The starting design is an 82-residue minibinder set against an Nmd3 N-terminal domain-containing protein from Archaeoglobus.

Target sequence: MKANSVKHPAIIQLRGEVGDRVEEVLKIVEKTCSDFEVENDDGVNIYVSDVNEARKVISKIKRVARVSVKMSTKYAGLRRGRVRTLFVYCVRFGYDN

Starting design: NARKVKENPLKILVRKLKELRRLEKETGKKLRIVFRPPKYPYVDEKGERRVRKDLWIFDDKGRLIEHYYSERLLEEEEAEEQ

The binder's first helix lays Leu10, Leu13 and Val14 against the target helix bearing Glu23, Leu26 and Lys27, while binder Leu17 reaches target Val38. The binder's first strand runs beside target residues 35 to 37, and its lysines and arginines form salt bridges with the acidic surface. All structures and outcomes here are computed, and none has been checked by experiment. Every swap is made in the binder and judged against the working design, the best so far.

## Trial 1: Leu10Arg

Leu10Arg leaves predicted binding about the same and is not kept. On the first helix, arginine preserves leucine's packing against target Leu26 and Lys27 and adds salt bridges to Glu23 and Glu30. Repulsion from Lys27 may offset that gain.

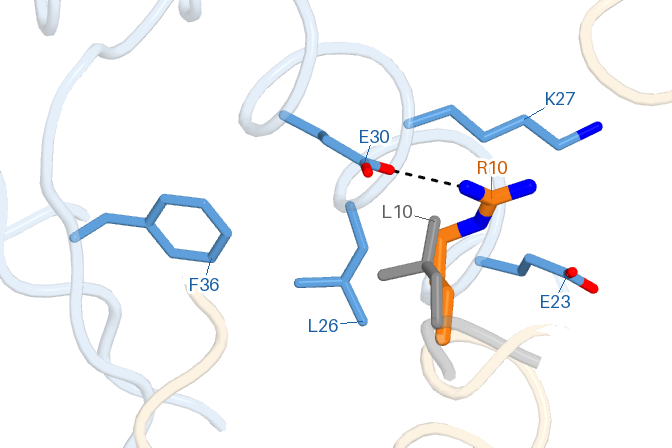
Leu10Arg, with the old side chain gray, the new one orange, and target residues including Glu23, Leu26, Lys27 and Glu30 blue. Only one of the repeated predictions is pictured each time, with dashes for its possible hydrogen bonds; the discussion ignores those that don't recur across predictions.

## Trial 2: Leu17Phe

Leu17Phe is predicted to weaken binding. This helix position trades contact with target Val38 for Asn40 and Val44, and binder Lys11 loses its salt bridge to target Glu23. The ring may be too bulky, and leucine stays.

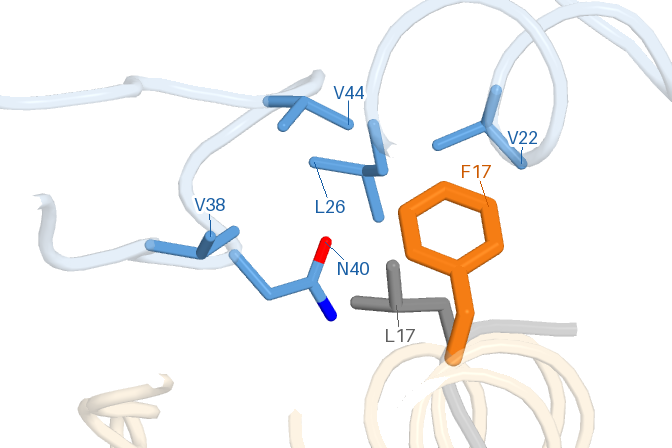
Leu17Phe beside target Val38, Asn40 and Val44.

## Trial 3: Arg21Met

Arg21Met is predicted to strengthen binding and joins the working design. Arginine only grazes target Asn40 and Val44 from the first helix, whereas methionine settles against Val44, and binder Lys18 gains contact with target Val22. A flexible, nonpolar chain probably suits the valine better than a charged one.

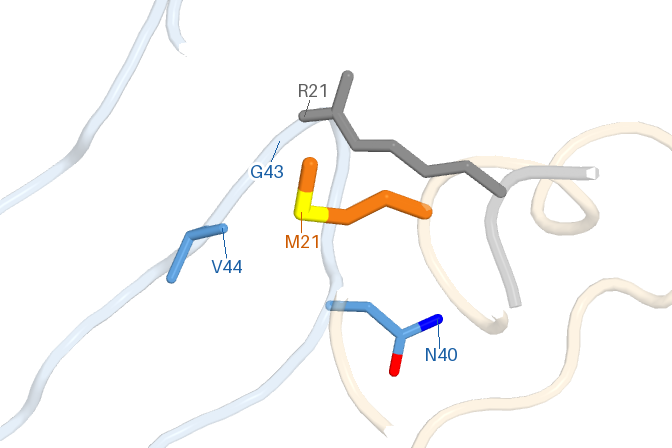
Arg21Met near target Asn40, Gly43 and Val44.

## Trial 4: Leu17Ser

With Leu17Ser, predicted binding weakens sharply. Serine hydrogen-bonds to target Asn40 but gives up leucine's packing against Val38, Asn40 and Val44. The binder shifts, and its Lys18, Leu20 and Met21 lose packing too, suggesting that leucine seats this whole stretch of helix.

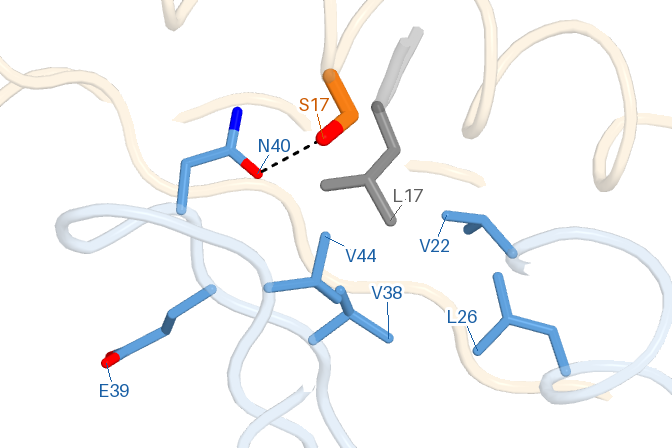
Leu17Ser facing target Val38, Asn40 and Val44.

## Trial 5: Leu13Tyr + Val34Met

Together, Leu13Tyr + Val34Met are predicted to weaken binding. Tyrosine on the helix keeps target Leu26 but exchanges Phe36 for Val38, which binder Leu17 no longer contacts. Methionine on the strand meets target Glu37, as valine does. Tyrosine may crowd Leu17, though the two effects cannot be separated.

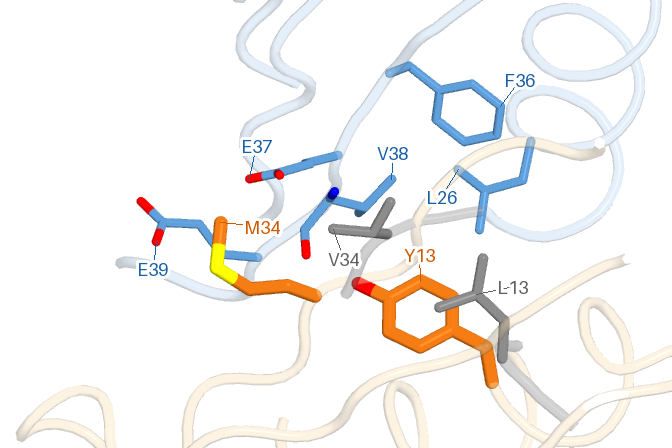
Leu13Tyr + Val34Met with target Leu26, Phe36, Glu37 and Val38.

## Trial 6: Phe35Leu

Phe35Leu makes little difference to predicted binding, so phenylalanine stays. Leucine still rests against target Phe36, although this strand position loses its backbone hydrogen bond to that residue and its contact with target Glu30. An aromatic ring seems dispensable here.

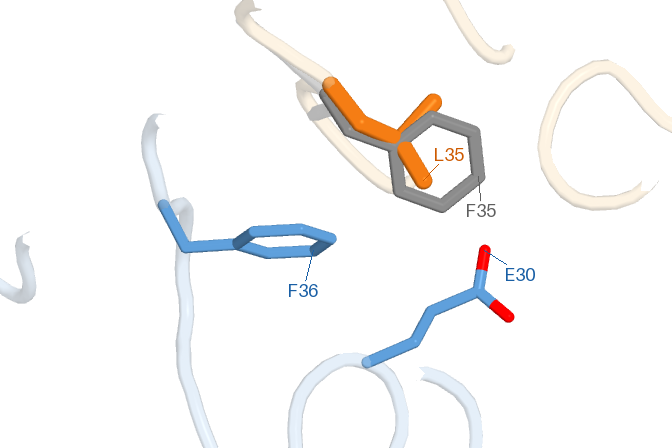
Phe35Leu beside target Glu30 and Phe36.

## Trial 7: Arg36Val + Pro37Leu

The pair Arg36Val + Pro37Leu strengthens predicted binding, and both are carried forward. The old residues, where the first strand ends, hardly reach the target. Now valine lies against target Glu37 and leucine against Phe36. Binder Ile33 and Phe35 gain backbone hydrogen bonds to target Asn40 and Val38, while binder Arg32 switches from target Glu37 to Glu39. Better strand pairing may explain the gain, but this trial credits neither swap alone.

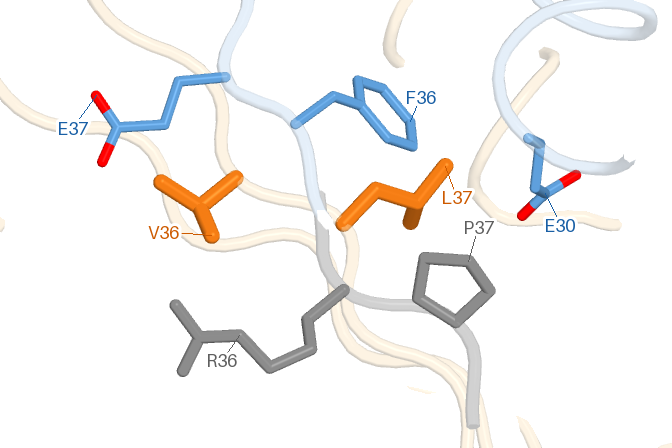
Arg36Val + Pro37Leu near target Glu30, Phe36 and Glu37, with the old binder overlaid on the new pose.

## Trial 8: Lys30Leu + Arg32Glu

Weaker binding is predicted for Lys30Leu + Arg32Glu. In the loop after the first helix, leucine gains packing against target Asn40 and Asp41, but position 32 loses its salt bridge to target Glu39. Placing an acid near this acidic surface plausibly costs more than the packing returns, though either swap could contribute.

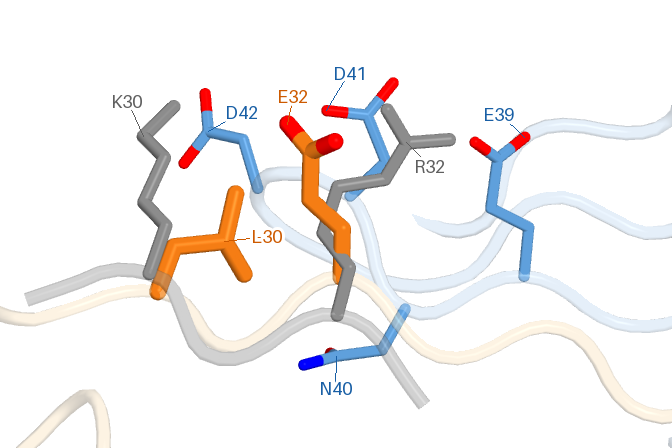
Lys30Leu + Arg32Glu beside target Glu39, Asn40, Asp41 and Asp42.

## Trial 9: Leu37Pro + Arg72Leu

Leu37Pro + Arg72Leu is expected to weaken binding. Proline gives up leucine's contact with target Phe36, the pose moves, and binder Lys11 and Arg32 lose their salt bridges. Position 72, on the fourth strand, has no lasting target contact with either side chain, making proline the likelier, though unproven, cause.

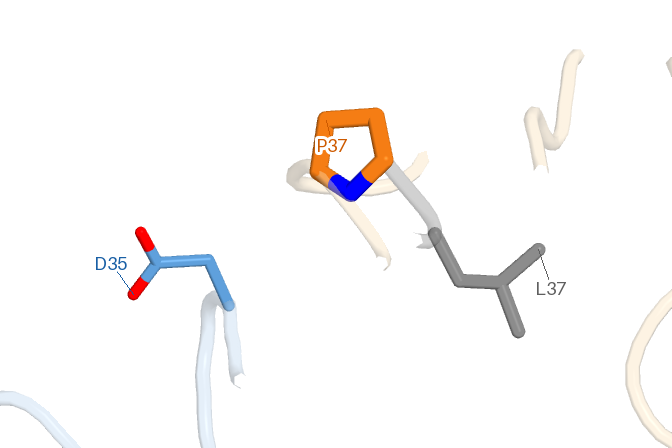
Leu37Pro near target Asp35, with the old binder overlaid on the new pose.

## Trial 10: Lys39Arg

Lys39Arg is predicted to weaken binding greatly. Lysine, on the second strand, lies against target Glu30 and hydrogen-bonds to its backbone. The variant cannot be placed reliably on the target, so the cause is uncertain; arginine's broader tip may not fit despite its matching charge.

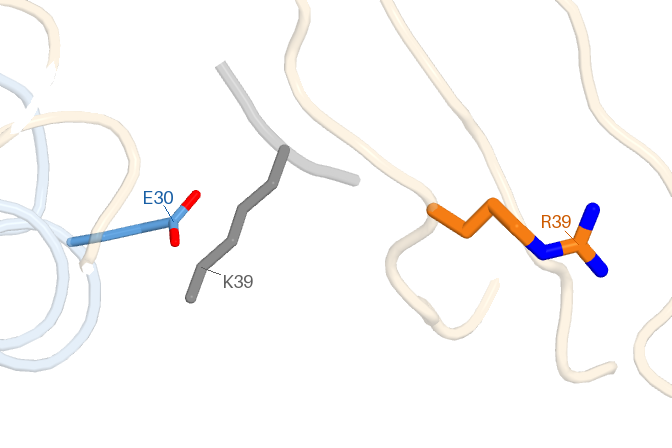
Lys39Arg beside target Glu30, with the variant overlaid on the earlier pose.

## Trial 11: Leu13Arg + Glu77Asp

Predicted binding is far weaker with Leu13Arg + Glu77Asp, and no trustworthy pose emerges. In the working design, Leu13 touches target Leu26, while Glu77 on the second helix has no stable target partner. Burying a charge at position 13 is a plausible problem, but neither swap is tested alone.

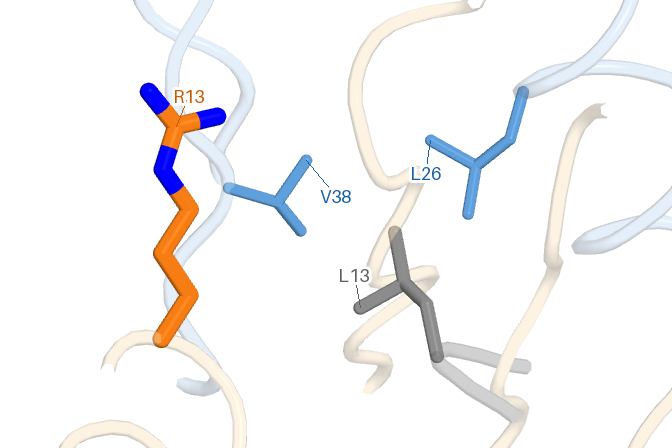
Leu13Arg near target Leu26 and Val38, with the variant overlaid on the earlier pose.

## Trial 12: Leu17Phe

On the current working design, Leu17Phe again weakens predicted binding. The ring keeps leucine's partners and adds target Val22 and Glu39, but binder Leu13 leaves target Leu26 and binder Lys11 loses its salt bridge. Extra bulk seems to win local contacts by disturbing its neighbors.

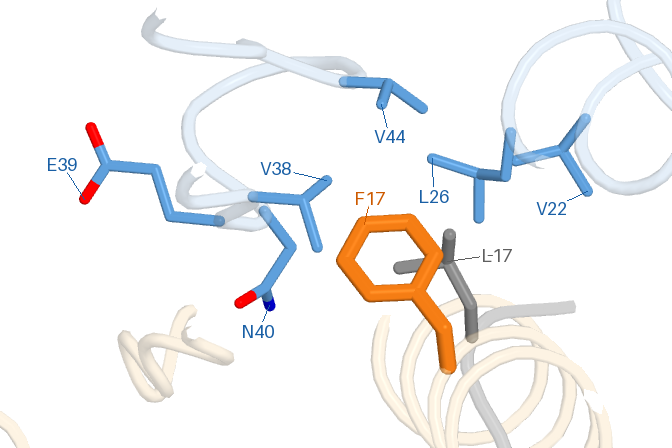
Leu17Phe among target Val22, Val38, Glu39, Asn40 and Val44.

## Trial 13: Arg32Ile

Arg32Ile brings a large predicted weakening of binding. Isoleucine finds no lasting contact to replace the salt bridge with target Glu39, and binder Ile33 loses its backbone hydrogen bond to target Asn40. Together with trial 8, this suggests that the loop needs arginine's charge and reach.

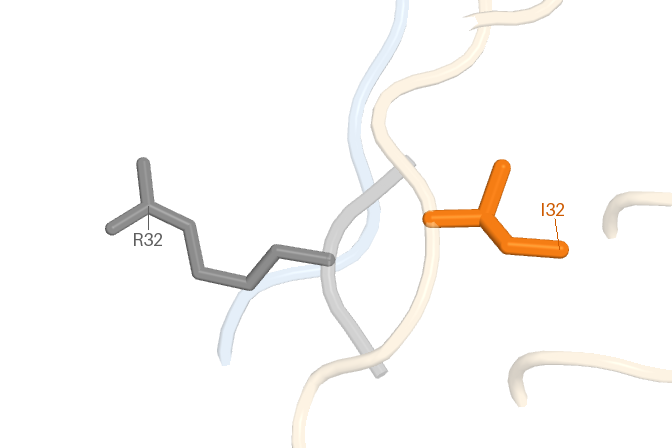
Arg32Ile, with the old binder overlaid on the new pose and no target residue near enough to draw.

## Trial 14: Glu81Leu

Glu81Leu is predicted to weaken binding severely, leaving the binder's placement uncertain. This glutamate, near the end of the second helix, sits close to target Glu30, so removing its charge might seem helpful. The contacts do not explain the result.

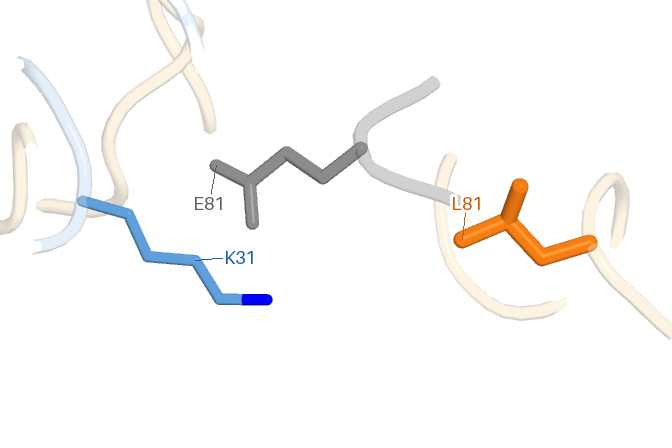
Glu81Leu near target Lys31, with the variant overlaid on the earlier pose.

## Trial 15: Val36Arg

Val36Arg strengthens predicted binding and enters the working design. The restored arginine keeps valine's packing against target Glu37 and adds a salt bridge to Asp35. Binder Leu37 gains a backbone hydrogen bond with target Phe36, although binder Lys11 and Leu13 lose contacts. Since only Pro37Leu now survives from trial 7, it appears to be the useful half of that pair.

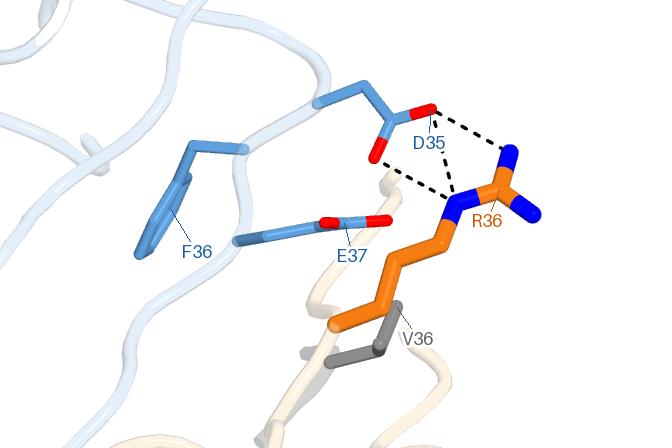
Val36Arg alongside target Asp35, Phe36 and Glu37.

## Trial 16: Lys53Arg

Predicted binding holds roughly steady with Lys53Arg, which is not adopted. From the third strand, either side chain forms a salt bridge with target Glu30, so the charge probably matters more than its exact shape.

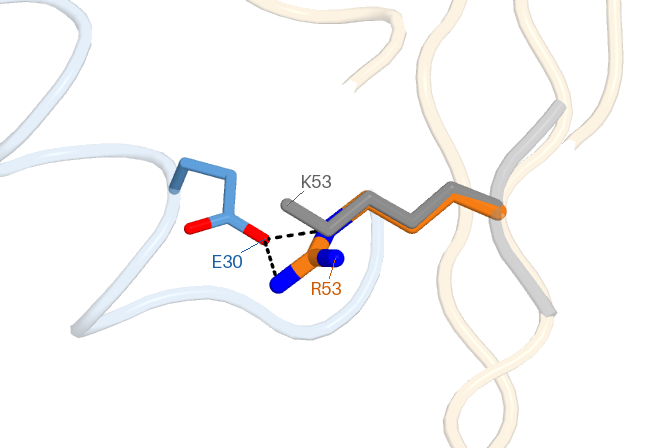
Lys53Arg facing target Glu30.

## Trial 17: Pro38Ala

Pro38Ala has no clear effect on predicted binding, and proline remains. Both residues rest against target Asp35, suggesting that this loop contact does not depend on proline's rigid ring.

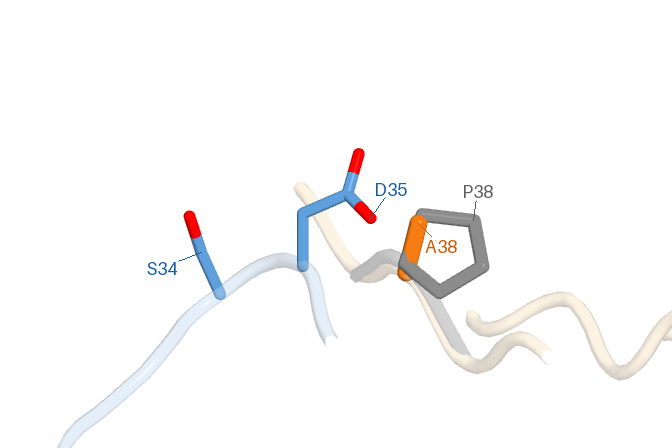
Pro38Ala beside target Ser34 and Asp35.

## Trial 18: Lys53His

Lys53His is predicted to weaken binding and is set aside. A hydrogen bond replaces lysine's salt bridge and packing with target Glu30. Shorter and mostly uncharged at neutral pH, histidine is probably a poorer partner for this acid than lysine or arginine.

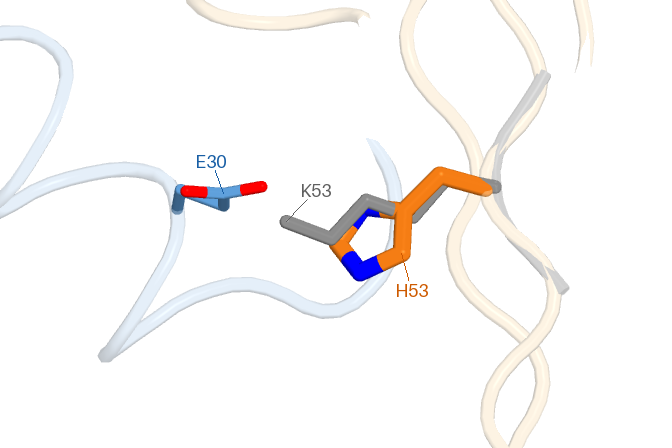
Lys53His facing target Glu30.

## What the predictions favor

The best design overall is the starting sequence with Arg21Met + Pro37Leu. It is predicted to bind far more strongly than the start, and its interface is modelled with confidence.

Final design: NARKVKENPLKILVRKLKELMRLEKETGKKLRIVFRLPKYPYVDEKGERRVRKDLWIFDDKGRLIEHYYSERLLEEEEAEEQ

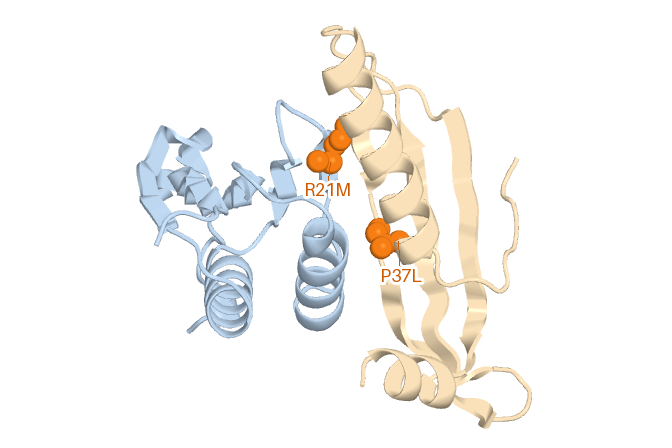
The final complex, with the target pale blue, the binder pale orange, and the side chains changed by Arg21Met + Pro37Leu as orange spheres.

The predictions favor a binder helix that covers target Val38 and Val44 with medium-sized nonpolar side chains: leucine at binder position 17 and methionine at 21. Beside it, they favor a strand whose backbone hydrogen-bonds to target Phe36, Val38 and Asn40, with binder Leu37 resting against Phe36. Binder positions 10, 35 and 38 tolerate the alternatives tried.

Around this core, the target's acids appear to call for long, positive side chains: binder Arg32 for target Glu39, Arg36 for target Asp35, and lysine or arginine at 53 for target Glu30. At binder position 39, lysine is strongly preferred to arginine, and at 81 glutamate to leucine, for less clear reasons. The predictions argue against serine or phenylalanine at 17, proline at 37, and loss of positive charge at 32 or 53. More tentatively, because the evidence comes from paired swaps, they also discourage a bulky or charged replacement for binder Leu13.